# A nanobody against a VOC domain-containing protein

A lone tyrosine stands out at this binding site, on a helix beside proline-rich loops. The target is a VOC domain-containing protein from Hypocreomycetidae, and the binder is a nanobody. All structures and changes in binding described here are computed, and none has been checked by experiment.

Target sequence: MASLIDHVYITVSNINRALPFYDRLLKPMGITRSVFNEGKNGLQGHPDIYGYGRGRRLFLWLKVGEVRAPSHVGFAAKSKEEVDAAYKEAIAEGGRPDVVFGGAPGPRKHYDDRYYAANILDADGNEIEITYKSFQHPSPGTD

Starting nanobody: EVQLVESGGGLVQAGGSLRLSCVASGITISENSMAWYRQPPGNERDWVATIWKDVTDYADSVKGRFTVSRDNAKNTLYLQMNSLEPEDTATYYCWDGNNVIWGQGTLVTVSS

The predicted pose of the binder on its target:
């Protein structure tokens, strides 16, 4: 599937806490940290940012700064096993279940019987979803 | 028929302990995402604890005092509640997140 979004930022308030969490959360999906851009090397006021992706394709950046409004980001997992592993790693590194959206791994039958996810809060309250969907949403007007 | 039946609630003095049980029938809960919630009188239902496989987590208000566990042979979920305070007074509910099923609840009253 061709990417429609080049990149997304998540703001974190404490980078020393956030890096171990996101490293462990994302590794089961093959997403790894590979780039650090120090803010002093950019324009005045540019934040420090840390890049995550697969190989040379980075799509997620942690931005160090004040968290004014926590983000919600859903990551597409390739299997239920990736969802399960991401949750286990995240809780082990200080994540919390996001119980408003279902928390621990399992079906999300209020959306669709084939929707399998885990919902996690990072230490700043950013909402992370790891989702495996074995379906495609139908276009309007198709069978 | 699928049921979750809570038990073990009652009246206890502050500082005391209770263990709640939730017996599941019609489903096997060993692989399910299970949780305890509580509803204080006149208030919304609040999350207490989650267990999935060997991974547990707790609301900040109960961390260190409550322990969620399960006995797969008995198909039963437990909540061990220690150092109880009056603020813990609520109806406690067992929840199966995989099937989206609630138990009927068991009342815990903590007197000062």
């Amino acid at each position: 599937m061709a990417s429609l979004i080049d990149h997304v930022y998540i703001t974190v308030s404490n980078i020393n806490r956030a890096l171990p969490f996101y490293d462990r959360l994302l590794k089961p999906m093959g997403i790894t940290r590979s780039v650090f851009n120090e803010g002093k090397n950019g324009l005045q006021g540019h934040p420090d940012i840390y890049g995550y992706g697969r190989g040379r394709r980075l799509f997620l950046w942690l931005k160090v700064g004040e968290v004014r409004a926590p983000s919600h980001v859903g990551f597409a997992a390739k299997s239920k096993e990736e969802v399960d592993a991401a949750y286990k790693e995240a809780i082990a590194e200080g994540g919390r279940p996001d119980v408003v959206f279902g928390g621990a791994p399992g079906p999300r039958k209020h959306y669709d019987d084939r929707y399998y996810a885990a919902n996690i809060l990072d230490a700043d309250g950013n909402e992370i979803e790891i989702t495996y969907k074995s379906f495609q949403h139908p276009s309007p007007g198709t069978d | 028929e699928v049921q979750l039946v809570e038990s073990g609630g009652g009246l206890v003095q502050a500082g005391g302990s209770l263990r709640l049980s939730c017996v599941a029938s019609g489903i096997t809960i060993s692989e399910n995402s299970m949780a305890w919630y509580r509803q204080p009188p006149g208030n919304e239902r609040d999350w207490v604890a989650t267990i999935w496989k060997d991974v547990t987590d707790y609301a900040d208000s109960v961390k260190g005092r409550f322990t969620v566990s399960r006995d797969n042979a008995k198909n039963t979920l437990y909540l061990q509640m220690n150092s109880l305070e009056p603020e813990d007074t609520a109806t406690y509910y067992c929840w199966d997140g995989n099937n989206v099923i609630w138990g009927q609840g068991t009342l815990v009253t903590v007197s000062s």

Numbering is sequential along each chain and follows no antibody scheme. The target's tyrosine, Y87, meets binder W52 in CDR2, which also lies against target D84, A104 and P105. Binder K53 and D54 form salt bridges with target D84 and K88, respectively, while binder V55 rests on K88 and I91. Framework W47 covers target P97 and V99, and binder D57, Y58, D60 and K63 gather around target R96. The starting design is the first baseline.

1. T to I at position 50 and W to R at position 52, both in CDR2, give a mutant predicted to bind much more weakly. Binder T50 only grazes target Y87, P97, V99 and A104, whereas W52 spans helix and loop. Trading that broad ring for a flexible, charged chain plausibly costs packing, but the mutant has no reliable pose and the substitutions cannot be separated.

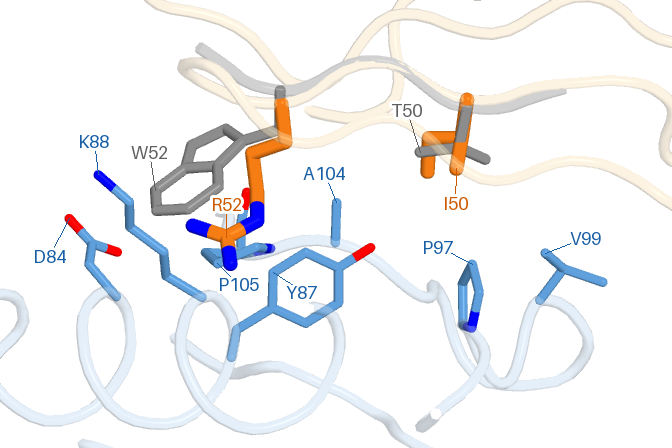
T to I at 50 and W to R at 52 are overlaid on the baseline pose near target Y87, P97 and A104, with old side chains gray, new ones orange and target residues blue. In every panel, a dashed line is a polar contact in that particular model; the discussion ignores those that don't recur across predictions.

2. With S to R at position 33 in CDR1 and D to S at position 57 in CDR2, predicted affinity decreases sharply. In the baseline, S33 sits against target A104, and D57 touches target P97 and pairs with R96. Arginine may be too large for the space beside A104, although the mutant cannot be placed with confidence and either substitution could be responsible.

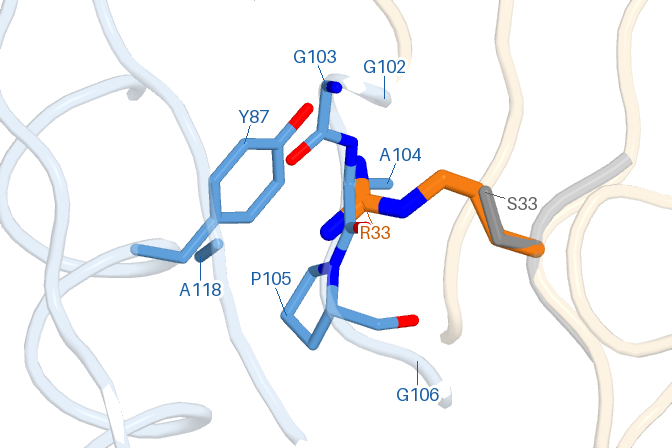
S to R at 33 is overlaid on the baseline pose beside target Y87, A104 and P105.

3. Combining N to H at position 32 in CDR1 with W to Y at position 52 is predicted to destabilize the complex greatly. Binder N32 has no consistent contact with the target. Tyrosine keeps position 52 aromatic but may cover less of the surface between target Y87 and P105. The new contacts are uncertain, and an effect of the histidine cannot be excluded.

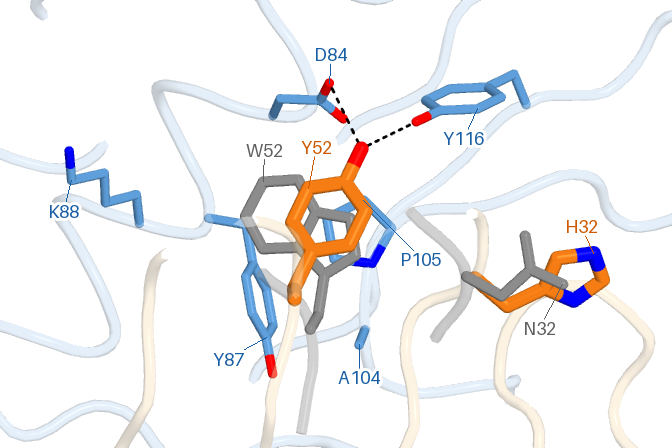
N to H at 32 and W to Y at 52 appear with target D84, Y87 and P105.

4. N to G at position 98 in CDR3, on its own, greatly decreases predicted affinity. Binder N98 leans on target P107, and no dependable pose emerges for the mutant. Glycine removes the side chain and makes the backbone more flexible, either of which could explain the loss.

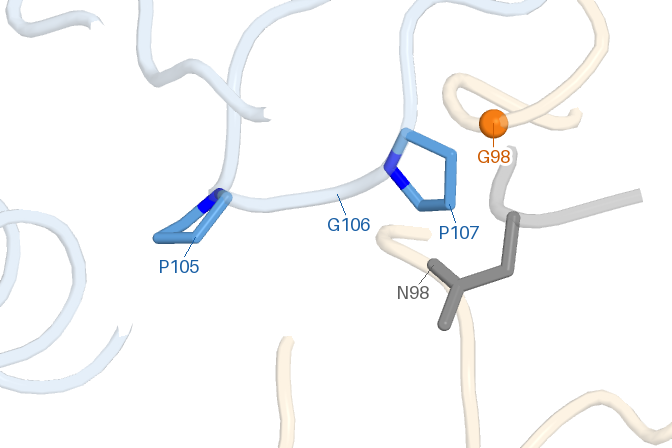
N to G at 98 is shown by target P105, G106 and P107.

5. The mutant with S to Y at position 33 is predicted to bind far more weakly. Its placement is unresolved, but the original serine lies directly against target A104. Because this substitution comes alone, it gives firmer grounds to suspect that the target loop leaves little room for bulk.

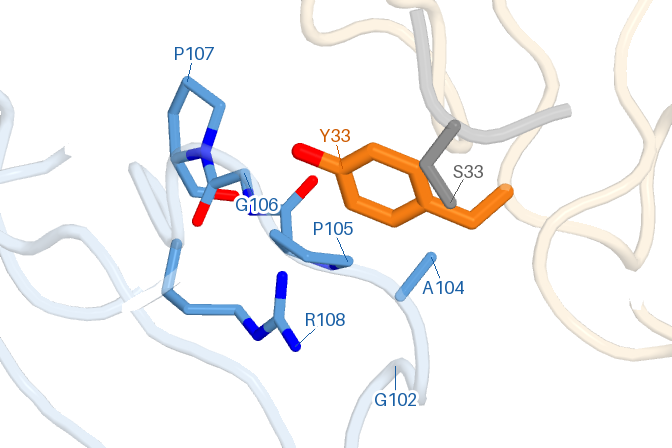
S to Y at 33 is shown with the target loop around A104, P105 and P107.

6. W to F at position 52, together with N to D at position 98, is predicted to destabilize the complex severely. The substitutions affect separate contacts, one around target Y87 and one at P107, and leave no trustworthy pose. Phenylalanine lacks both the reach and the ring NH of tryptophan, though this mutant alone cannot show which change matters.

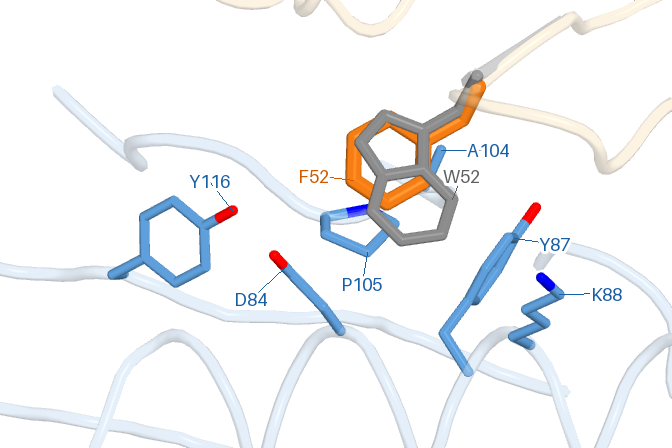
W to F at 52 is superimposed on the baseline pose among target D84, Y87, A104 and P105.

7. S to A at position 33, together with N to D at position 98, is predicted to stabilize the complex. Where serine rested on target A104, alanine lightly brushes A104 and P105. Aspartate, close to asparagine in shape, keeps the contact with target P107. These small shifts do not clearly explain the gain, but they make phenylalanine the likelier cause of the loss in mutant 6. Both substitutions enter the baseline.

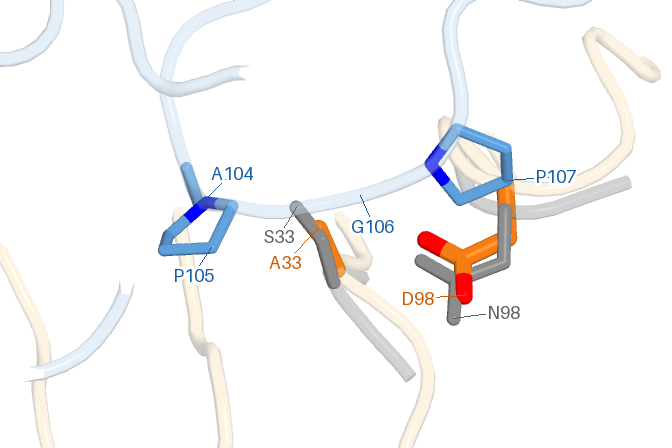
S to A at 33 and N to D at 98 appear alongside target A104 through P107.

8. Predicted affinity decreases steeply with D to R at position 57 and G to V at position 97 in CDR3. Binder D57 pairs with target R96, so arginine would turn opposite charges into like ones. Binder G97 just reaches target P107, where valine could crowd the contact or reshape CDR3. Without a reliable pose, both explanations remain tentative.

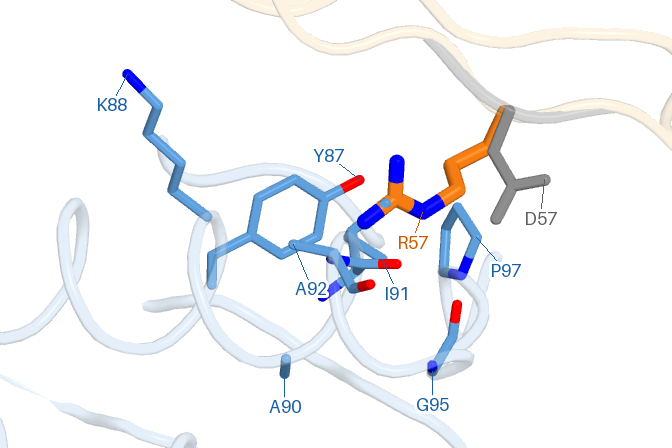
D to R at 57 is overlaid on the baseline pose near target Y87, I91 and P97.

9. D to S at position 57, now alone, yields a mutant predicted to bind more tightly. Serine stays against target P97 but gives up the salt bridge to R96. That arginine also loses its hydrogen bond with the binder's Y58 backbone, its salt bridge with D60 and its proximity to the positive K63. Relief of repulsion, or a lower cost of shedding water, may outweigh the lost bonds. S57 is carried forward, and suspicion in mutant 2 falls mainly on R33.

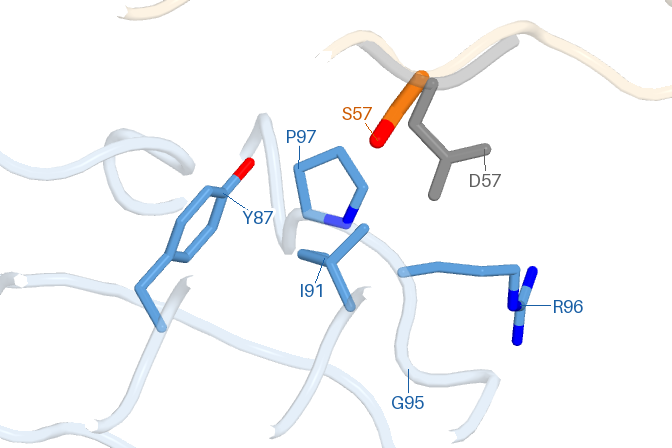
D to S at 57 is shown with target I91, R96 and P97.

10. S to W at position 57, with D back to N at position 98, is predicted to weaken binding substantially. Baseline S57 and D98 touch target P97 and P107, respectively, and the mutant's contacts cannot be established. Tryptophan may overfill the space by P97, but the reversion could also undo part of the gain in mutant 7.

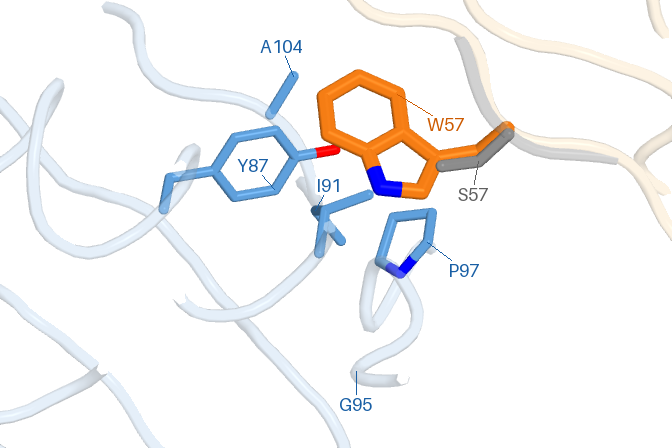
S to W at 57 is superimposed on the baseline pose beside target Y87, I91 and P97.

11. W to M at position 52 causes a large decrease in predicted affinity. No convincing pose replaces the one in which tryptophan lies against target D84, Y87, A104 and P105. This single substitution suggests that hydrophobicity is insufficient here, and that the broad, rigid ring matters.

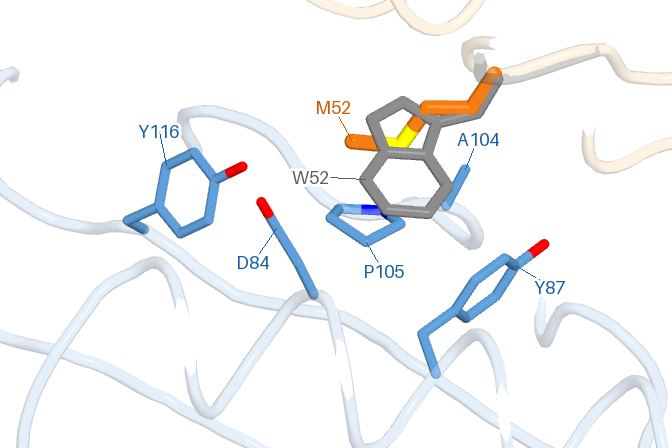
W to M at 52 is overlaid on the baseline pose among target D84, Y87, A104 and P105.

12. With T to L at position 50 and N to D at position 99 in CDR3, predicted affinity increases. Threonine only skims target V99 and A104, while leucine settles against the nonpolar P97 and A104. At binder position 99, a hydrogen bond to target K109 becomes a salt bridge. Closer packing and charge pairing may both contribute, and the two substitutions join the baseline together.

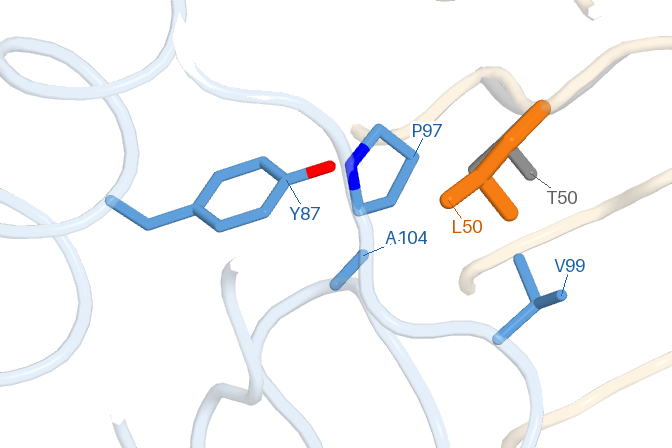
T to L at 50 is shown with target Y87, P97, V99 and A104.

13. W to Y at position 52, this time by itself, is predicted to destabilize the complex strongly. The mutant's pose is again uncertain. A single aromatic ring apparently cannot replace tryptophan between target Y87 and P105, which could also account for mutant 3.

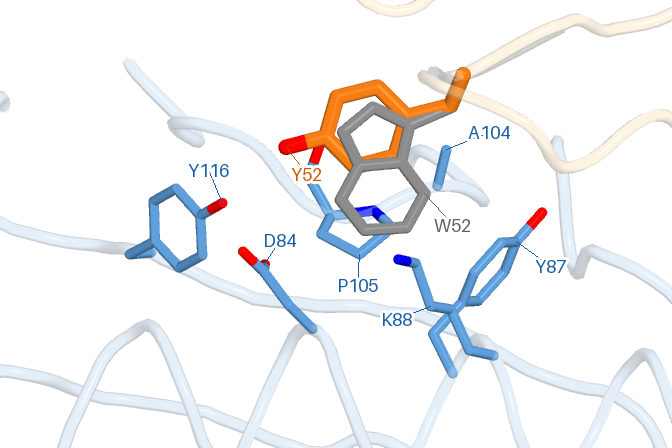
W to Y at 52 is laid over the baseline pose near target D84, Y87 and P105.

14. The mutant carrying S to F at position 57 and D to E at position 98 is predicted to bind much more weakly. Phenylalanine keeps the contact with target P97 and adds R96. Glutamate trades the packing against target P107 for a salt bridge with K109, while binder D99 loses its own bridge to that lysine. The longer acid may simply compete with its neighbor, although the bulk at 57 could also be costly.

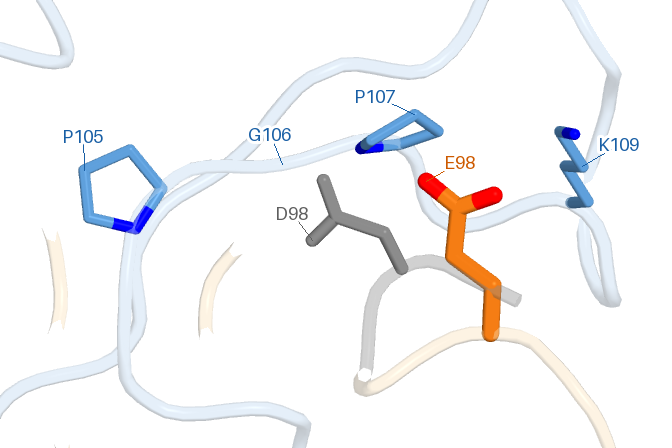
D to E at 98 appears with target P107 and K109.

15. L to F at position 50 plus W to R at position 52 greatly decreases predicted affinity. The nanobody adopts a different pose, with F50 against target R96 and R52 only glancing off A123. The former packing of L50 on target P97 and A104, and of W52 around Y87, is gone. This suggests that the original pair helps set the binder's orientation.

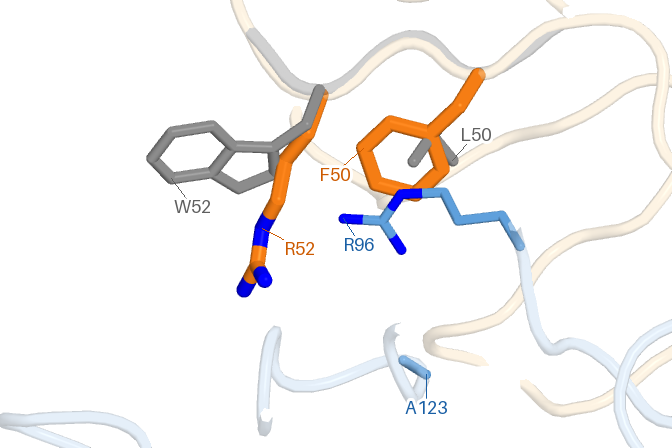
L to F at 50 and W to R at 52 appear near target R96 and A123, with the baseline binder laid onto the new pose.

The best design overall is mutant 12, which has a confidently modelled interface and is predicted to bind far more tightly than the start. It carries S to A at 33, T to L at 50, D to S at 57, and N to D at both 98 and 99.

Final nanobody: EVQLVESGGGLVQAGGSLRLSCVASGITISENAMAWYRQPPGNERDWVALIWKDVTSYADSVKGRFTVSRDNAKNTLYLQMNSLEPEDTATYYCWDGDDVIWGQGTLVTVSS

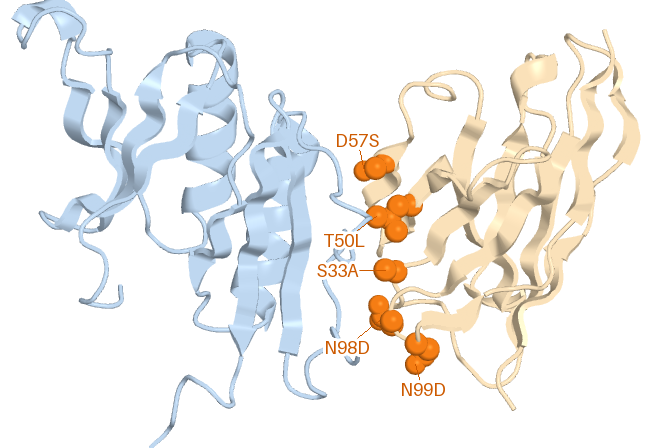
The final complex is shown with the target pale blue, the binder pale orange and the side chains that differ from the start as orange spheres.

The predictions favor a binder built around tryptophan at 52, spanning target D84, Y87, A104 and P105. Nonpolar side chains surround it: binder W47 on target P97 and V99, L50 on P97 and A104, and V55 on K88 and I91. Binder K53 and D99 supply complementary charges for target D84 and K109. Positions 47, 53 and 55 are supported by their contacts alone, and L50 and D99 are favored only as a pair.

Elsewhere, the predictions favor compact side chains: alanine at 33, serine at 57 beside target P97, and aspartate at 98 against target P107. Salt bridges to target R96 appear dispensable. The changes to avoid are replacing W52, adding bulk at 33 and removing the side chain at 98. Large residues at 57 and glutamate at 98 also look unfavorable, though that evidence comes only from combined substitutions.